Sequence edits in a helical minibinder against a ParB N-terminal domain-containing protein

The binder covers a mixed surface of the target: an acidic side built from a loop and neighboring helices, and a less polar side with an exposed aromatic ring. The target is a ParB N-terminal domain-containing protein from Acidimicrobiia, and the binder is a 64-residue minibinder. Every structure and every effect on binding described here comes from computation, not from measurement.

Target sequence: MSREDPYSVDAAKQAEADGHLGEWVTSFLSSPGSDNEALAAQLAFAGASFVGPVRLALDDLHPLAGPADHDFEIPVPAREWDDEVDAMDESLARGWEPPPLLVSYREGHYVLEDGNHRHDALRRAGATHTWAIVAFWDEAARADFSARPEQGEPSPPH

Starting binder sequence: RRERRRRVRRRAYYLMPFGIRSLRMVERALESGDLEGARELLANMREVFEPAAKYFESKARRSR

In the starting model, binder helix 1 runs past the target's loop residues P32, S34, D35 and N36, its helix residues E80 and E84, and its strand residues I74, V76 and E113. Several binder arginines face the acidic members of this group. Binder helix 2 lies mainly along the target helix that holds E37, A38, A41, Q42 and F45, and M25 of helix 1 also reaches F45, along with W137. Each step below edits the reference, meaning the best design so far, and an edit is carried forward only if it replaces that reference.

1. Step 1 makes R11K + M25R + L41R, two edits in helix 1 and one in helix 2. The combination is strongly disfavored by the calculation, and the starting design remains the reference. In that reference, R11 pairs with the target's D114 and hydrogen-bonds to the backbone of S34 and D35, M25 lies against Q42, F45 and W137, and L41 covers A41 and F45. The variant has no reliable modelled placement. A likely reason is that two new charges replace nonpolar side chains near F45, though the three edits cannot be separated.

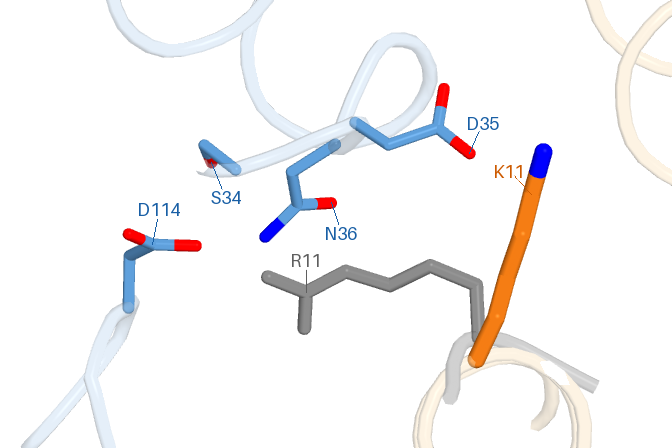
R11K laid onto the earlier design's pose, with the old side chain in gray, the new one in orange and target residues S34, D35, N36 and D114 in blue. Only one of the repeated predictions is pictured each time, with dashes for its possible hydrogen bonds; only those that persist from model to model count as bonds in the text.

2. Step 2 makes the single edit P51S in helix 2. It comes out ahead in the prediction and becomes the new reference. Neither the proline nor the serine has a steady contact with the target. Elsewhere, the model even loses the salt bridge from R7 to the target's D35 and the packing of R10 on E84. The listed contacts therefore do not explain the gain.

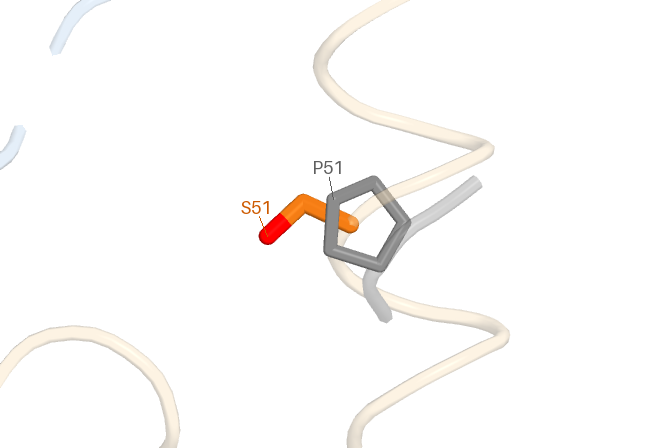
P51S in helix 2, where no target residue is close enough to be drawn.

3. Step 3 makes R11H + Y14N, both in helix 1. The pair falls far behind in the prediction, so the reference stays. Before the edits, R11 hydrogen-bonds to the backbone of the target's D35 and packs on D35 and N36, while Y14 packs on A65 and I74 and hydrogen-bonds to N116. No trustworthy pose replaces these contacts. Histidine usually carries less positive charge than arginine, which may suit the acidic D35 less well, but the result belongs to the pair.

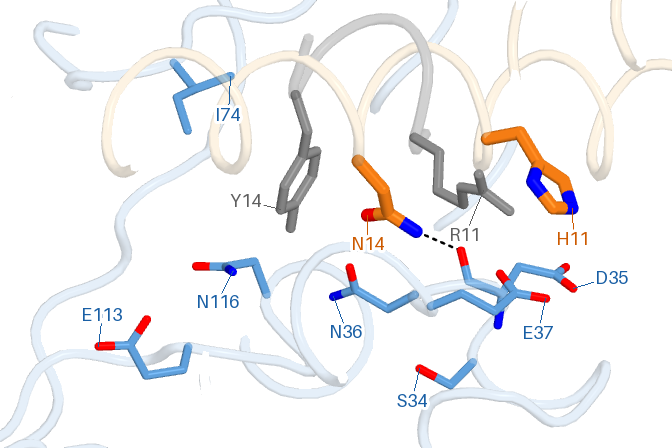
Y14N and R11H, with target residues S34, D35, N36, E37, I74, E113 and N116.

4. Step 4 makes the single edit I20K in helix 1. It is predicted to weaken binding by a large margin and is not kept. Position 20 has no steady target contact with either side chain. The one recorded loss is at a distance, where N44 gives up its hydrogen bond to the backbone of the target's E37. That seems too little to explain so large a drop. Lysine's charge may instead disturb nonpolar packing within the binder, an inference the target contacts cannot test.

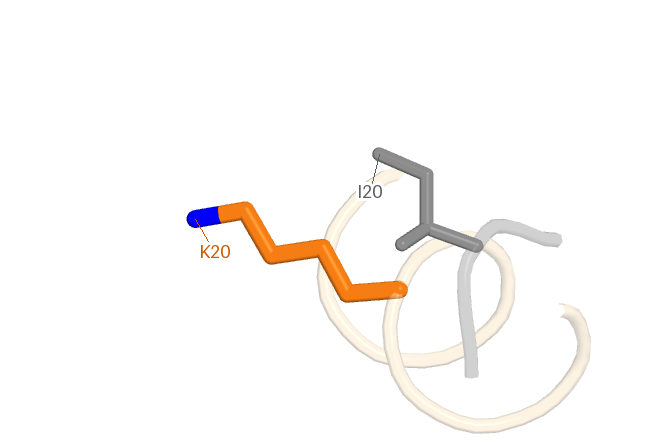
I20K in helix 1, where no target residue is close enough to be drawn.

5. Step 5 makes Y14S + F18T in helix 1 and Y55R in helix 2. The calculation strongly disfavors the trio, and the reference is unchanged. In the reference, Y14 packs on the target's A65 and I74 and hydrogen-bonds to N116, the backbone of F18 hydrogen-bonds to Q42, and Y55 hydrogen-bonds to E80. The variant cannot be placed with confidence. Losing three aromatic side chains at once may remove too much nonpolar surface, but no single edit can be blamed.

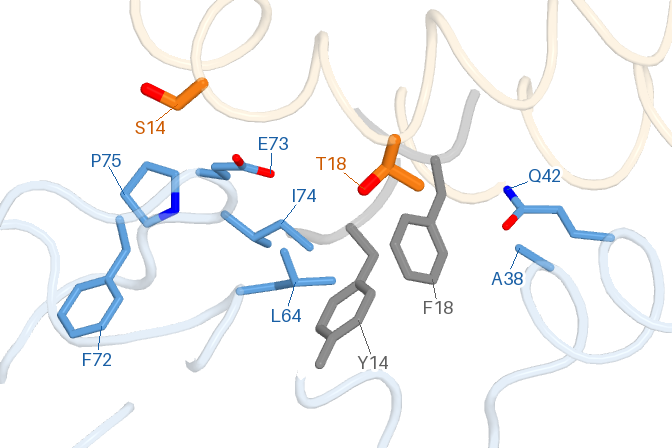
F18T and Y14S, with target residues A38, Q42, L64, F72, E73, I74 and P75.

6. Step 6 makes the single edit R11M. It comes out far behind in the prediction, and arginine stays at position 11. There, R11 hydrogen-bonds to the backbone of the target's D35 and packs on D35 and N36, whereas the methionine variant yields no dependable pose. Methionine is of comparable length but has no charge and cannot replace arginine's hydrogen bonding, so the loss probably reflects the polar, acidic surroundings. Here the edit stands alone, so the effect can be assigned to position 11.

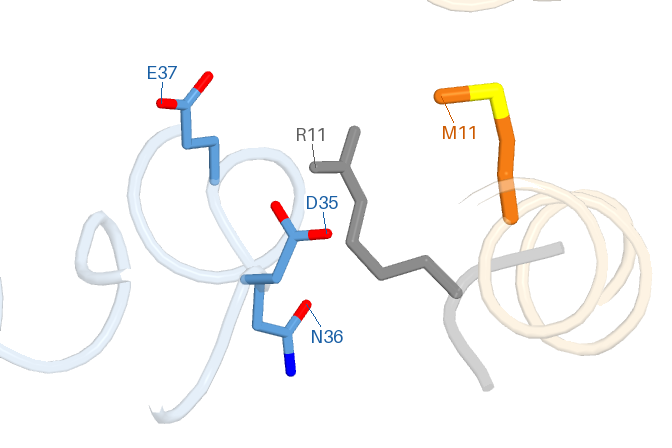
R11M, with target residues D35, N36 and E37.

7. Step 7 makes Y14N + M25W in helix 1 and N44H in helix 2. Together they are predicted to strengthen binding greatly, and all three pass into the new reference. The modelled pose shifts. N14 now hydrogen-bonds to the backbone of the target's D35 and packs on N36, in place of Y14's contacts with A65, I74 and N116. W25 keeps Q42 and W137 but loses F45, which H44 now touches along with A41. R6 gains a salt bridge with D83, R7 regains one with D35, and R9 packs on E80. R10 loses H117, and R11 loses N36 and its hydrogen bond to D35. The better charge pairing may contribute, but the gain cannot be divided among the edits.

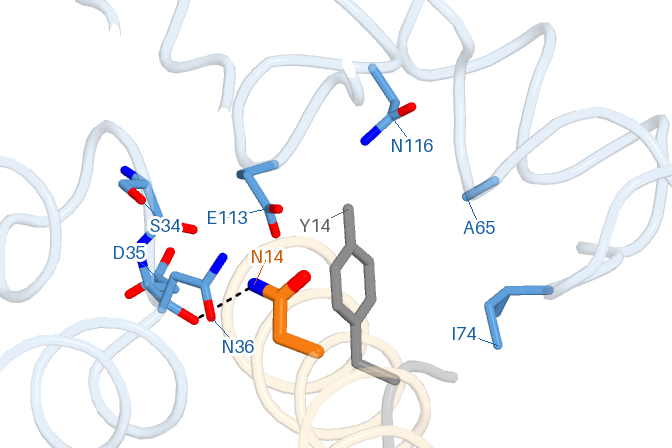
Y14N, with target residues S34, D35, N36, A65, I74, E113 and N116.

8. Step 8 makes R21D in helix 1 and E40H in helix 2. The pair is strongly disfavored by the calculation and is dropped. R21 has a salt bridge with the target's E113, a hydrogen bond to Q42, and packing on Q42 and W137. E40 makes only marginal contact with F45. After the edits, no pose is convincing. Aspartate would place a negative charge where arginine had met E113, which is a plausible cause of the loss, although E40H is not tested separately.

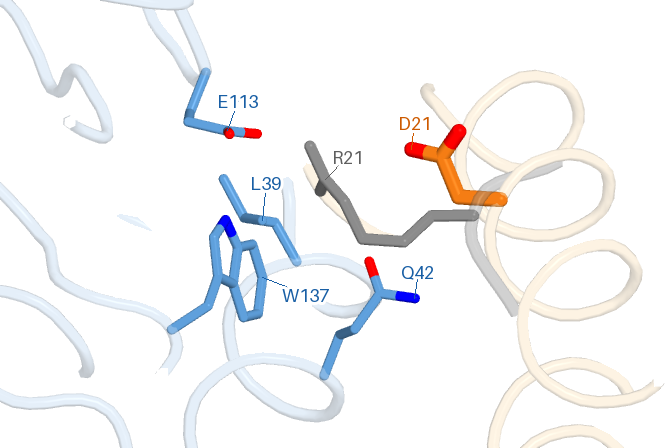
R21D laid onto the earlier design's pose, with target residues L39, Q42, E113 and W137.

9. Step 9 makes P17A in helix 1 and L41I in helix 2. The prediction is essentially level with the reference, which is kept. A17 still packs on the target's I74, as P17 does, and I41 still packs on F45, as L41 does. Y13 gains packing on I74 and a hydrogen bond to E80, and W25 gains F45, while M16 loses I74. Nonpolar side chains replace nonpolar side chains at both sites, which probably accounts for the small net effect.

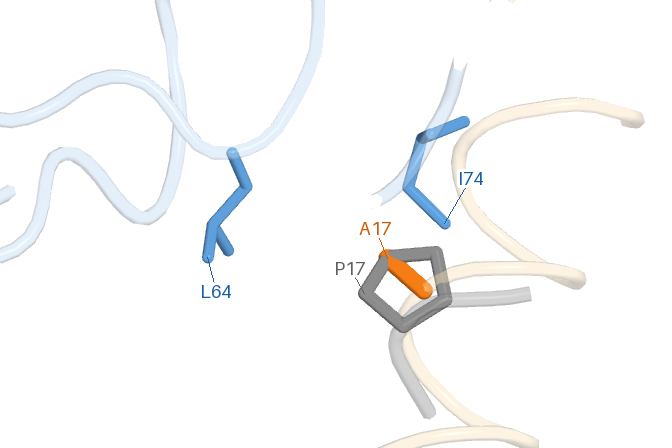
P17A, with target residues L64 and I74.

10. Step 10 makes P17A in helix 1 and G37L + E40R in helix 2. This set falls far behind in the prediction, and none of it is carried forward. A17 now has only a marginal contact with the target's I74. L37, like G37 before it, makes no steady contact, while R40 packs on F45 more firmly than E40 did. Y13 gains I74, but R10 no longer packs on E84, and the backbone hydrogen bond from F18 to Q42 disappears. These mixed changes do not fully account for the size of the loss.

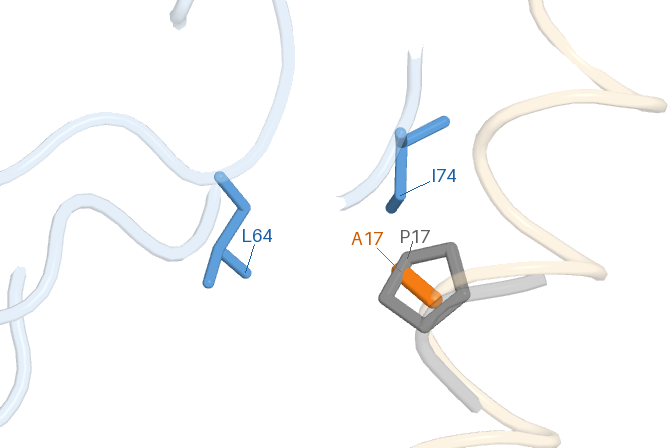
P17A, with target residues L64 and I74.

11. Step 11 makes G37L + E40R, both in helix 2. The pair comes out ahead in the prediction and becomes the new reference. L37 and R40 both pack on the target's F45, where G37 had no steady contact and E40 only a slight one. Larger side chains probably cover the aromatic ring better, though the two edits are not separated. Step 10 differs from this variant only by P17A, so in this setting the calculation favors proline over alanine at position 17, even though P17A cost nothing alongside L41I.

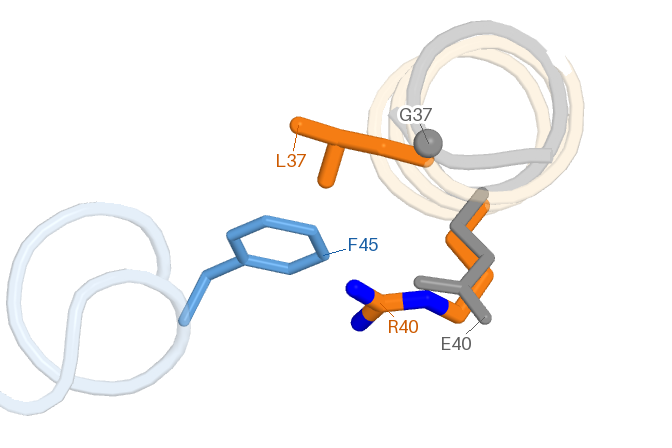
E40R and G37L, with target residue F45.

12. Step 12 makes R10K + R11H + S22H, all in helix 1. The calculation strongly disfavors the set, and the reference stands. R10 has salt bridges with the target's D35 and E84 and a hydrogen bond to the backbone of P32. R11 now pairs with E37 and packs on D35 and E37, and S22 hydrogen-bonds to Q42. The variant has no secure placement. Weaker positive charge at position 11 is one possible reason, but the edits are not resolved from one another.

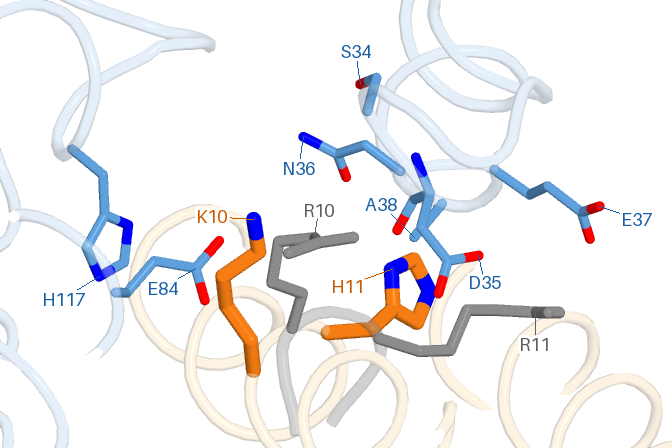
R10K and R11H, with target residues S34, D35, N36, E37, A38, E84 and H117.

13. Step 13 makes R10H + F18D in helix 1. It is predicted to weaken binding severely, and both original residues stay. R10 meets the target's D35, E84 and the backbone of P32. The F18 side chain packs on A38 and Q42, and its backbone hydrogen-bonds to Q42. The edited model gives no credible pose. The pair reduces positive charge and adds a negative one near an acidic surface, a likely but unseparated cause.

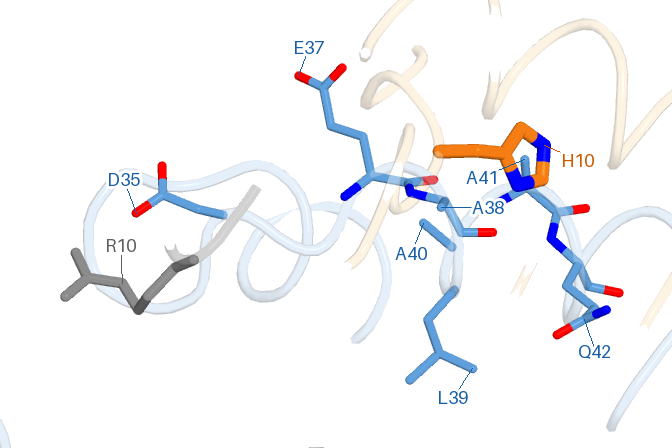
R10H laid onto the earlier design's pose, with target residues D35, E37, A38, L39, A40, A41 and Q42.

14. Step 14 makes R9V + Y13R + N14D in helix 1. The trio comes out far behind in the prediction and is rejected. In the reference, R9 packs on the target's E80 and pairs with D83, Y13 packs on V76, and N14 hydrogen-bonds to the backbone of S34 and D35 while packing on N36. None of this survives in a confident model. Valine removes a charge that suits D83, and aspartate adds one that may be repelled by D35. The separate contributions remain unknown.

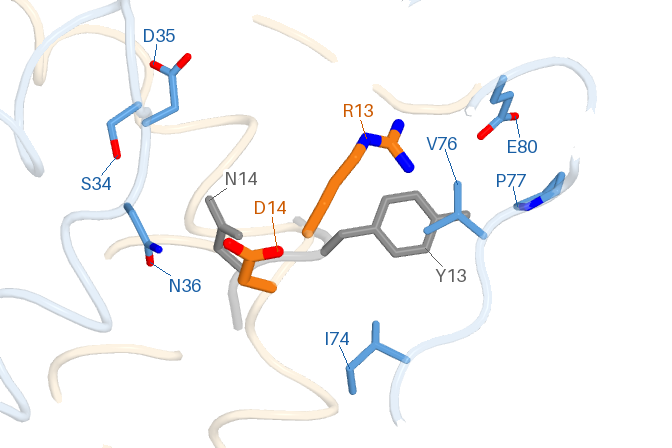
Y13R and N14D laid onto the earlier design's pose, with target residues S34, D35, N36, I74, V76, P77 and E80.

15. Step 15 makes R40Q + L41M, neighbors in helix 2. The pair is disfavored by the calculation, plainly but less drastically than many others, and the reference is retained. M41 still packs on the target's F45, as L41 does, but Q40 hardly reaches it, and L37 loses its contact with the same ring. N14 also loses its hydrogen bond to the backbone of S34. Reduced cover over F45 is a reasonable explanation for the pair as a whole.

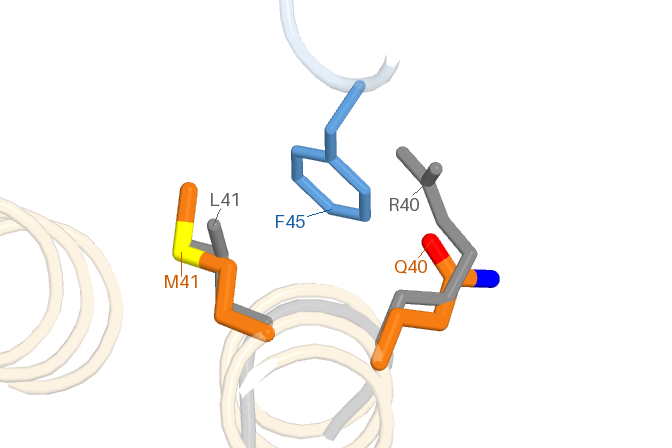
L41M and R40Q, with target residue F45.

16. Step 16 makes the single edit R11K. The calculation finds almost no difference, so the reference keeps its arginine. R11 packs on the target's D35 and E37 and pairs with E37. K11 packs on D35 and forms salt bridges with both acids. The retained positive charge probably explains the tolerance, in contrast to the uncharged methionine of step 6. The same edit appears in step 1, but there it comes with two others and in an earlier pose.

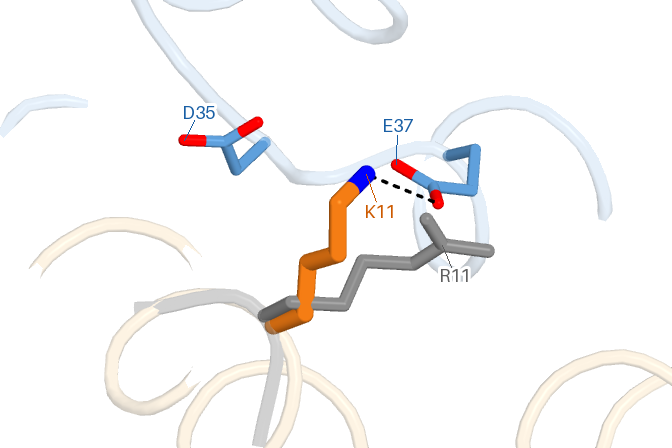
R11K, with target residues D35 and E37.

17. Step 17 makes P17S + W25L in helix 1 and L41A in helix 2. It falls far behind in the prediction, and no edit is kept. S17 gives up the target's I74 for a faint contact with L64, L25 exchanges Q42 and W137 for F45, and A41 still touches F45. R6 switches its salt bridge from D83 to E84, R21 gains L39, and R7 no longer packs on P32 or D35. Three smaller side chains probably leave less surface in contact, but their effects are combined.

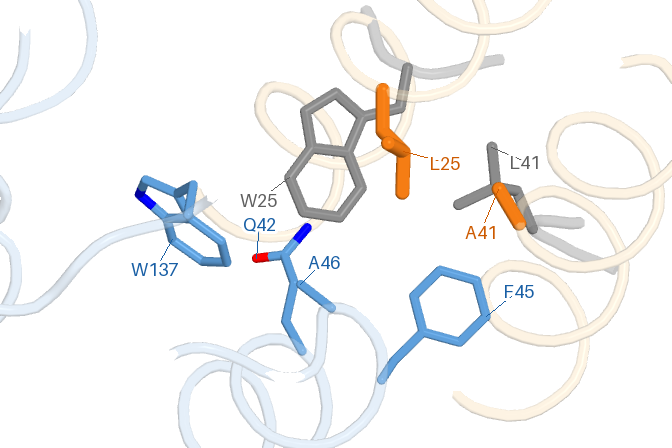
W25L and L41A, with target residues Q42, F45, A46 and W137.

18. Step 18 makes the single edit R6L. The result is about even with the reference, which is not replaced. R6 has a salt bridge with the target's D83, while L6 only grazes E84. R9 also loses its salt bridge with D83, and R10 no longer packs on E84. The contacts alone would suggest a cost, and they do not explain why the calculation shows none.

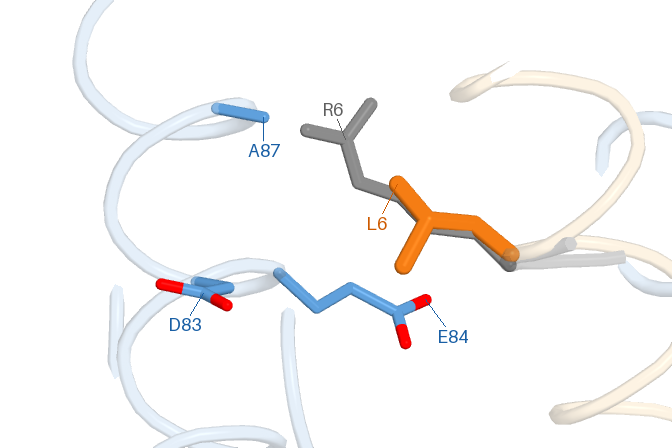
R6L, with target residues D83, E84 and A87.

19. Step 19 makes R10E + L15F in helix 1. The pair is strongly disfavored by the calculation, and the reference remains in place. R10 pairs with the target's D35 and E84 and hydrogen-bonds to the backbone of P32, whereas L15 only skims A38. The variant has no reliable pose. Glutamate reverses the charge in front of two acidic residues, so repulsion is a likely cause, with L15F an untested partner.

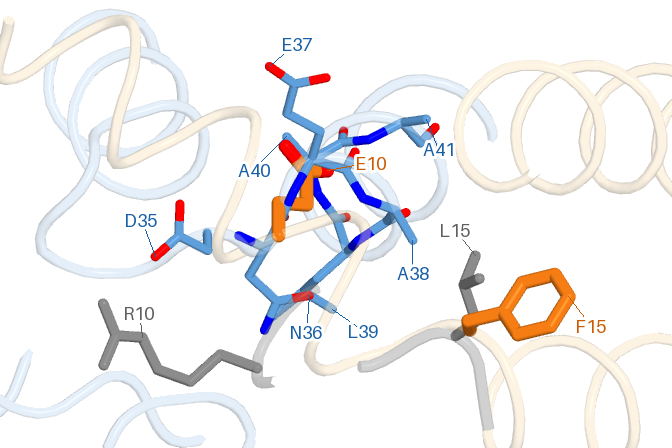
R10E and L15F laid onto the earlier design's pose, with target residues D35, N36, E37, A38, L39, A40 and A41.

The overall best is the design reached in step 11, which carries Y14N, M25W, G37L, E40R, N44H and P51S. It is predicted to bind far better than the starting design.

Final binder sequence: RRERRRRVRRRAYNLMPFGIRSLRWVERALESGDLELARRLLAHMREVFESAAKYFESKARRSR

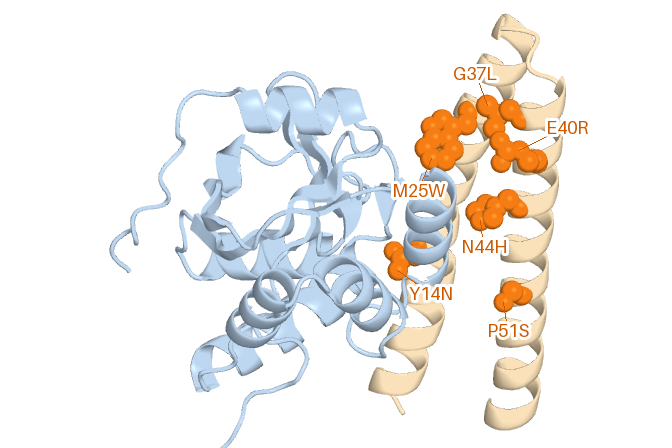
The whole final complex, with the target in pale blue, the binder in pale orange and the side chains that differ from the start as orange spheres.

What this target wants from a binder, as far as the predictions show, is positive charge on one side and good cover of F45 on the other. Toward the target's D35, E37, E80, D83 and E84, they favor basic side chains at binder positions 7, 9, 10 and 11. Position 11 accepts lysine as well as arginine but not methionine, and histidine there appears only in losing combinations. Position 6 is more forgiving, since leucine costs nothing. R21, facing E113, also looks worth keeping. Acidic residues at 10, 14, 18 or 21 occur only in strongly disfavored sets, so they are best avoided, although none was tested alone.

Around F45, the best model uses L37, R40, L41 and H44. Position 41 seems to tolerate isoleucine, while the leucine and arginine at 37 and 40 are supported only as a pair. W25 lies against Q42 and W137, and the one attempt to replace it, made with two other edits, fares badly. N14 suits the polar loop at S34 to N36 in the final pose, but asparagine there also appears in a losing pair, so its value may depend on its partners. P17 is safest left as proline, and F18 as phenylalanine.

Some useful positions lie outside the contacts: S51 is favored over proline, and I20 should not become lysine, even though neither position touches the target steadily.